Editing a nanobody against a heavy-metal-associated domain

The target is a heavy-metal-associated domain-containing protein from Alkalihalobacillus.

Target sequence: MGILIERMCGVEERCEMVEETTIAIKGMTSYQCHSTIRSALLDLAGVFAVEIYLDEEKGVITYDENKVSINELTSLIQRKGYDVE

Starting nanobody, numbered sequentially: QVQLVESGGGLVQAGGSLRLSCAASGRTGSAAHAGWFRQAPGKEREFVAVVNFRFGTTDYAHSVKGRFTISRDNAKNTVYLQMNSLKPEDTAVYYCAVFESSYEGGRLIYWGQGTQVTVSS

The two are predicted to dock like this:
Amino acid sequence: MGILIERMCGVEERCEMVEETTIAIKGMTSYQCHSTIRSALLDLAGVFAVEIYLDEEKGVITYDENKVSINELTSLIQRKGYDVE
Amino acid sequence: QVQLVESGGGLVQAGGSLRLSCAASGRTGSAAHAGWFRQAPGKEREFVAVVNFRFGTTDYAHSVKGRFTISRDNAKNTVYLQMNSLKPEDTAVYYCAVFESSYEGGRLIYWGQGTQVTVSS
Repeated sequence: MGILIERMCGVEERCEMVEETTIAIKGMTSYQCHSTIRSALLDLAGVFAVEIYLDEEKGVITYDENKVSINELTSLIQRKGYDVE
Repeated sequence: QVQLVESGGGLVQAGGSLRLSCAASGRTGSAAHAGWFRQAPGKEREFVAVVNFRFGTTDYAHSVKGRFTISRDNAKNTVYLQMNSLKPEDTAVYYCAVFESSYEGGRLIYWGQGTQVTVSS
């Protein structure tokens, strides 16, 4: 009787809940750093959205935890030359 | 509570152009982003393009940068994908997605049914 997932996402509504994580990223000094990090992350399978906040030194990443891990996200950022805290 | 309908797909020769549309209906006022994803046979769904509603910023997969442009018409609750210089490797089912604002560390994504794009060589 109580199928909560079907109540949130009706039969004709195609929807899903996905994970979101906030990662502190140090060393971002320009919008080009911003674009480089976003593009690299968005090329990973399982990453749906990336929002980079230069003034707050953080990135907010929406992703499928079954396809990509936080360790993979942070490793990629570090390989691009930025510190992750 | 949000329904998405894609249109504009079809068969096109390499080098050609198509414009996809994604019309949203229902409670769309809480949407934070909209984007396009695609899935070729035997492959995982992959990111194509996104537009952030708050900041107006856009992002693209590396493979489509310079060829595809995402845009939004707020008055029509419609998001577009202009696809130029199409290549056979762009052949896929294209899905529109709408992202709600964050909720307790998660995010609700609504998906459309998909529209087929086939690029012949």

All structures and outcomes here come from a predictive model, so real binding may differ.

Round 1 tries L108M. The nanobody's Leu108, in CDR3, lies against target Cys15, Glu16 and Met17. Predicted affinity is essentially unchanged, and the starting design remains the running best. Methionine keeps these contacts and also reaches target Cys9, so either flexible, nonpolar side chain seems to fit.

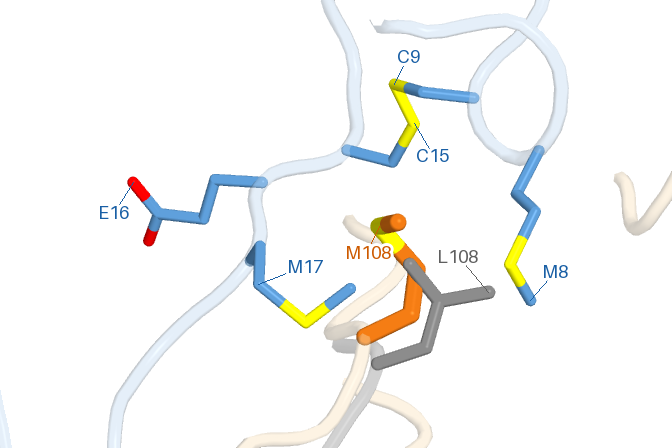
L108M near target Cys9, Cys15, Glu16 and Met17, with the old side chain gray, the new one orange and target residues blue. Each close-up shows one of several predicted models, with close polar atoms joined by dashes; the text follows the consensus of the predictions, so the two can differ.

Round 2 makes R107K. Arg107, in CDR3, forms a backbone hydrogen bond with target Val18, salt bridges with Glu20 and Glu51, and a contact with Thr62. The variant ranks about level and is not adopted. Its placement is too uncertain to assign contacts, but retaining a positive charge near the glutamates may explain the tie.

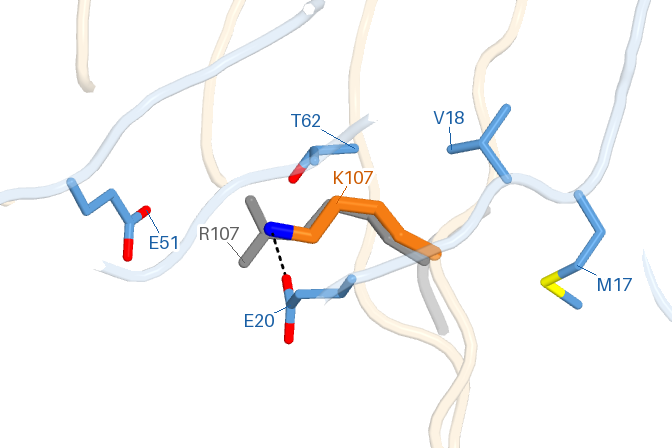
R107K near target Val18, Glu20, Glu51 and Thr62.

Round 3 replaces the same salt-bridging arginine through R107Y. The predicted effect is negative, so Arg107 stays. Again the model gives no dependable arrangement. Neutral tyrosine cannot form salt bridges, which suggests that this acidic part of the target prefers a cation.

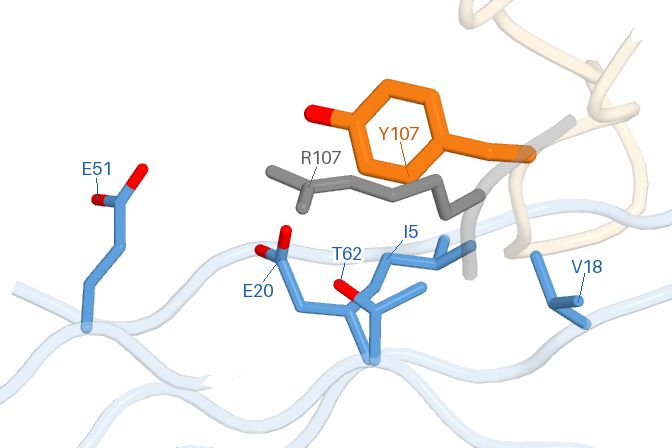
R107Y near target Val18, Glu20, Glu51 and Thr62.

Round 4 combines G105R+R107D+I109V+Y110M in CDR3. Gly105, Arg107 and Ile109 pair through their backbones with target Glu20, Val18 and Glu16, respectively. Ile109 also touches target Val18 and Phe48, and Tyr110 touches Cys15. The set scores below the running best and is dropped. No reliable pose emerges. Aspartate could be repelled by the target's glutamates, but no single edit can be blamed.

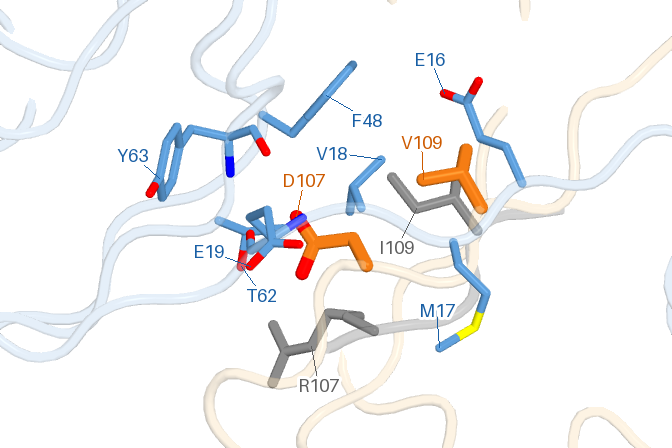
R107D and I109V near target Glu16, Val18, Phe48 and Thr62, with the variant overlaid on the earlier design's pose.

Round 5 tests G106K. Gly106, in CDR3, only grazes target Met17, Val18 and Glu20. The edit is predicted to strengthen binding and enters the running best. Lysine lies along target Met17 and forms a salt bridge with Glu19. Its hydrocarbon stem and charged tip probably use a surface that glycine leaves uncovered.

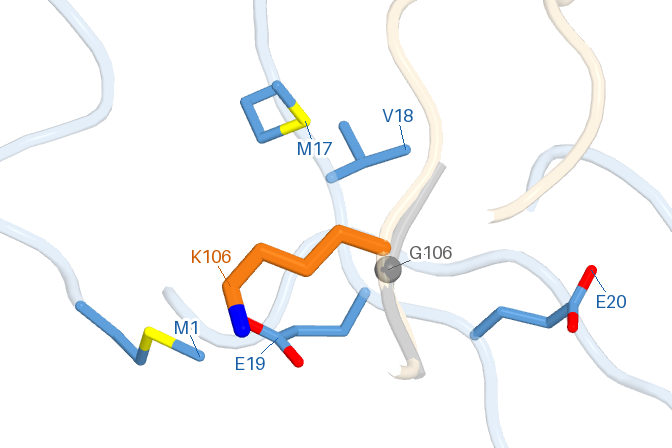
G106K near target Met17, Val18, Glu19 and Glu20.

In round 6, K106R replaces that lysine, which contacts target Met17 and Glu19. The predicted effect is neutral, and Lys106 is kept. Arginine still covers Met17, but the salt bridge disappears, as does a backbone hydrogen bond from the nanobody's Gln1 to target Glu13. A long, positive side chain may therefore matter more than the particular ion pair.

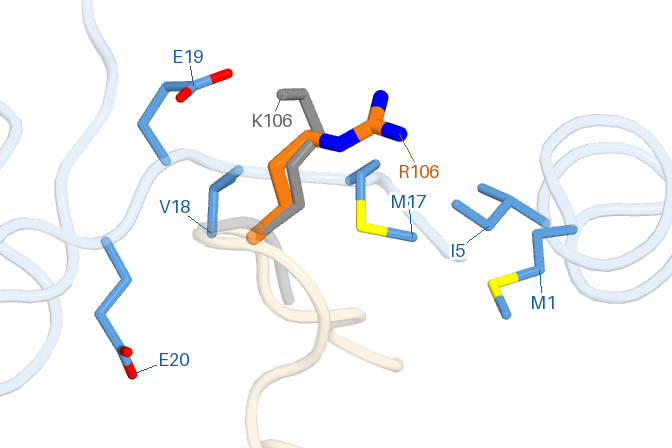
K106R near target Met17, Glu19 and Glu20.

Round 7 makes I109A. Ile109 bonds to the backbone of target Glu16 and rests against Val18 and Phe48. Predicted affinity is higher, and Ala109 is carried forward. Alanine retains the backbone bond and the Val18 contact but leaves Phe48. Elsewhere, the nanobody's Ser102 and Gln113 gain packing against target Glu20 and Arg14, while Leu108 loses Cys15. Perhaps a smaller side chain lets the loop settle more comfortably along the target strand.

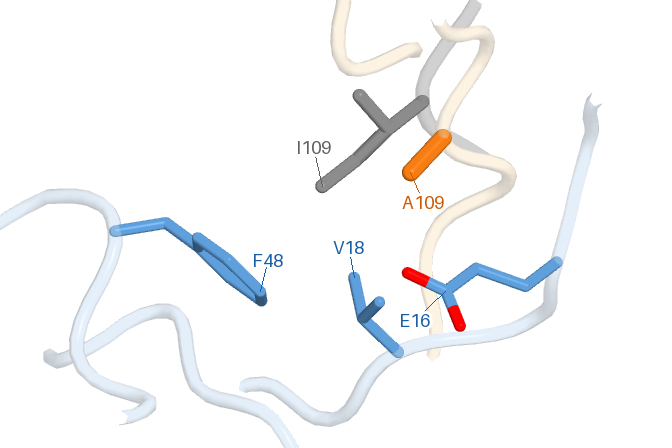
I109A near target Glu16, Val18 and Phe48.

Round 8 turns to CDR1 with H33Y. His33 touches target Ala49 and Glu51 and hydrogen-bonds to the latter. This variant ranks better and becomes the running best. Tyrosine makes the same contacts, so they do not explain the gain.

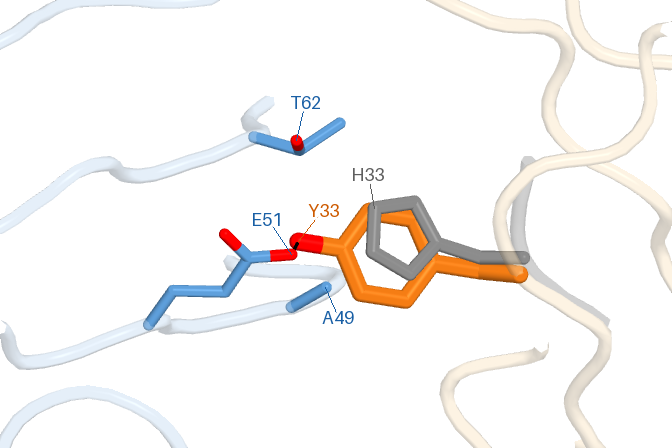
H33Y near target Ala49, Glu51 and Thr62.

Round 9 tries F99V. Phe99, in CDR3, sits against target Val18 and Phe48. The variant scores far below the running best and is discarded. Valine only skims those residues and target Thr62. The nanobody's Gln1 and Val2 pick up target Glu13, but its Glu44 loses a salt bridge to Lys67, Ser102 its packing on Glu20, and Arg107 a hydrogen bond to Thr62. Valine is probably too short to fill this hydrophobic site.

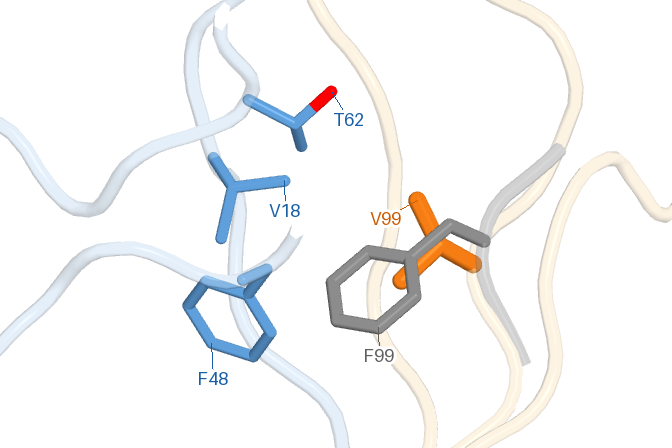
F99V near target Val18, Phe48 and Thr62.

Round 10 combines A31I+T57S+E104S+L108M. Ala31 in CDR1, Thr57 in CDR2 and Glu104 in CDR3 have no lasting contact with the target, while Leu108 now touches Met17. The predicted effect is positive, and the whole set joins the running best. Only Met108 among the new residues engages the target, at Arg7, Cys15, Glu16 and Met17. The nanobody's Glu100 gains a salt bridge to target Arg7 and Gln1 regains its bond to Glu13, while Trp111 loses packing on Glu16. Wider coverage may help, as may removing a negative charge near an acidic target. However, L108M alone was neutral earlier, and no individual edit can take the credit.

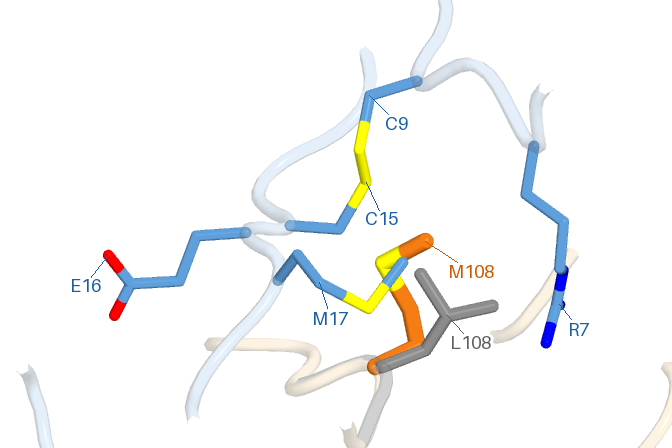
L108M near target Arg7, Cys15, Glu16 and Met17.

Round 11 applies F99V to this updated design, where Phe99 still contacts target Val18 and Phe48. Predicted affinity is lower, and phenylalanine is retained. Valine reaches target Phe48 and Thr62 but not Val18. The nanobody's Ala97, Lys106 and Arg107 add packing, yet its bonds from Glu44 to target Lys67, Ser102 to Glu20 and Arg107 to Thr62 are lost. A drop in both backgrounds suggests that the large ring helps seat the wider interface.

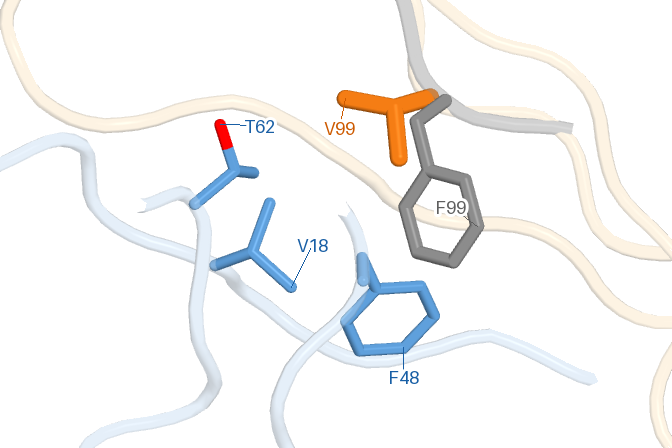
F99V near target Val18, Phe48 and Thr62.

Round 12 tests S102L. Ser102, in CDR3, hydrogen-bonds to target Glu20. The edit is predicted to weaken binding and is not kept. Leucine merely brushes target Met17, and although Lys106 gains packing on target Glu19, Glu100 loses its salt bridge to target Arg7. A small hydroxyl group likely suits the neighboring carboxylate better than a nonpolar branch does.

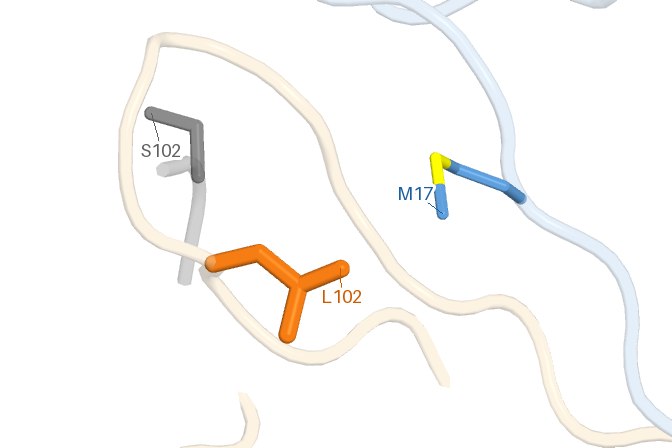
S102L near target Met17, with the old binder overlaid on the new pose.

Round 13 makes F99L+E100D+G105R+R107Q. Phe99 covers target Val18 and Phe48, Glu100 pairs with Arg7, and Gly105 bonds to the backbone of Glu20. Arg107 engages target Val18, Glu20 and Thr62. The combination ranks far worse and is rejected. The model cannot place it with confidence. Losing both the aromatic ring and the charge at 107 is a plausible cause, though the edits cannot be separated.

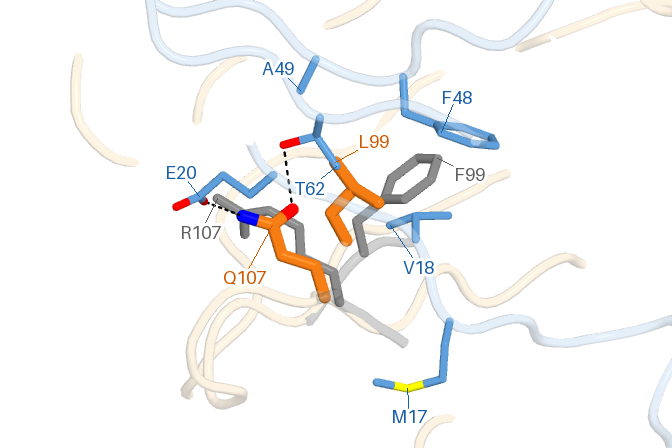
R107Q and F99L near target Val18, Glu20, Phe48 and Thr62.

Round 14 tries G29S in CDR1, where Gly29 makes no persistent target contact. The variant scores about the same, so the running best stands. Serine also stays clear of the target, which probably explains the lack of effect.

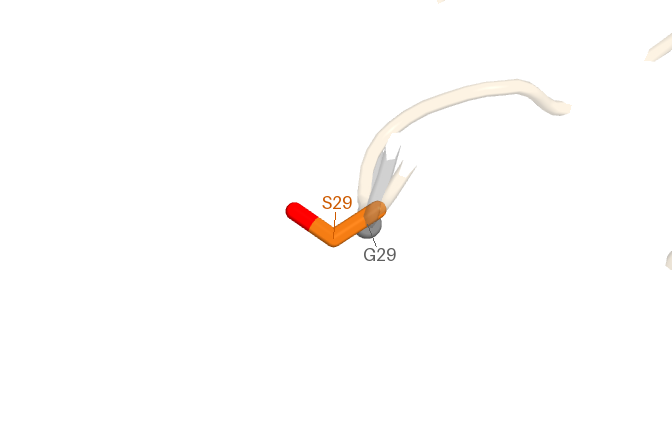
G29S, with no target residue close enough to be drawn.

Round 15 makes Y103P in CDR3, where Tyr103 likewise lacks a stable target contact. The predicted effect is strongly negative, and Tyr103 stays. Proline makes no stable contact either. Lys106 gains packing on target Glu19, but the nearby Glu100 and Ser102 lose their bonds to target Arg7 and Glu20. Proline restricts the backbone and may distort the loop that positions them.

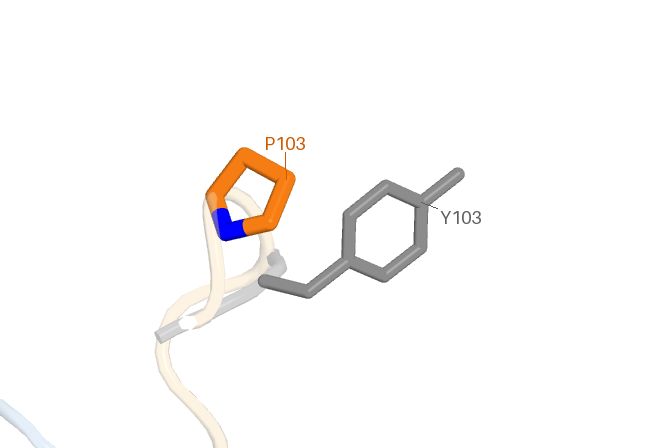
Y103P, with no target residue close enough to be drawn.

Round 16 tests Y33I. Tyr33 lies against target Ala49 and Glu51 and hydrogen-bonds to Glu51. Predicted affinity holds steady, and the running best keeps tyrosine. Isoleucine touches only Ala49, while the nanobody's Phe55 gains contact with target Tyr53. The hydrogen bond thus appears dispensable, or the new packing compensates for it.

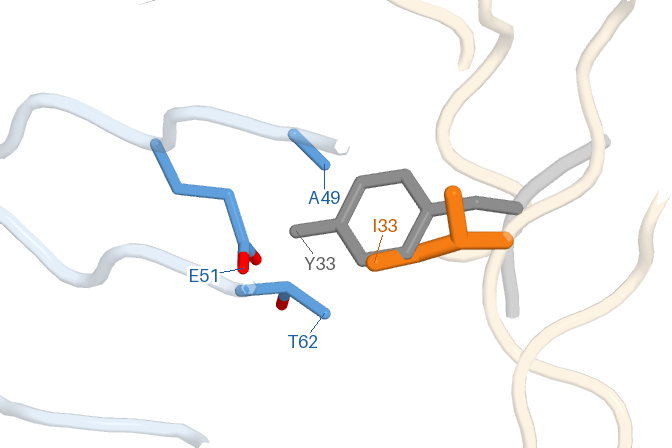
Y33I near target Ala49, Glu51 and Thr62.

The best design overall comes from round 10 and carries A31I+H33Y+T57S+E104S+G106K+L108M+I109A. It ranks far better than the start, although its predicted interface is only moderately confident.

Final nanobody: QVQLVESGGGLVQAGGSLRLSCAASGRTGSIAYAGWFRQAPGKEREFVAVVNFRFGSTDYAHSVKGRFTISRDNAKNTVYLQMNSLKPEDTAVYYCAVFESSYSGKRMAYWGQGTQVTVSS

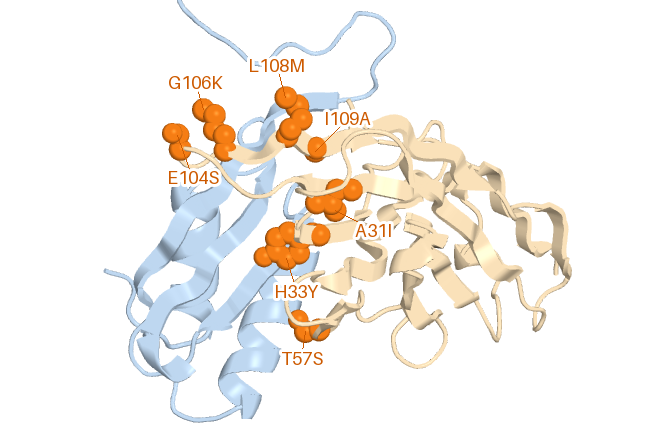
The whole final complex, with the target pale blue, the binder pale orange and side chains that differ from the start as orange spheres.

The predictions favor a CDR3 that runs along the target from Arg14 to Glu20, held by backbone hydrogen bonds from the nanobody's Gly105, Arg107, Ala109 and Trp111. On the binder, they favor long, positive side chains at 106 and 107 near target Glu19 and Glu20, phenylalanine at 99 against target Val18 and Phe48, and a small hydrogen-bond donor at 102. Alanine is preferred to isoleucine at 109, leucine or methionine fits at 108, and tyrosine or isoleucine fits at 33.

Other modelled contacts are not tested individually. The nanobody's Phe37 and Trp111 cover target Phe48, and Phe47 covers target Leu42. Its Glu44, Asp59 and Glu100 pair with target Lys67, Arg38 and Arg7, respectively. The predictions argue against shrinking Phe99 to valine, giving up the positive charge at 107, placing leucine at 102, or putting proline at 103, even though that position makes no steady contact with the target.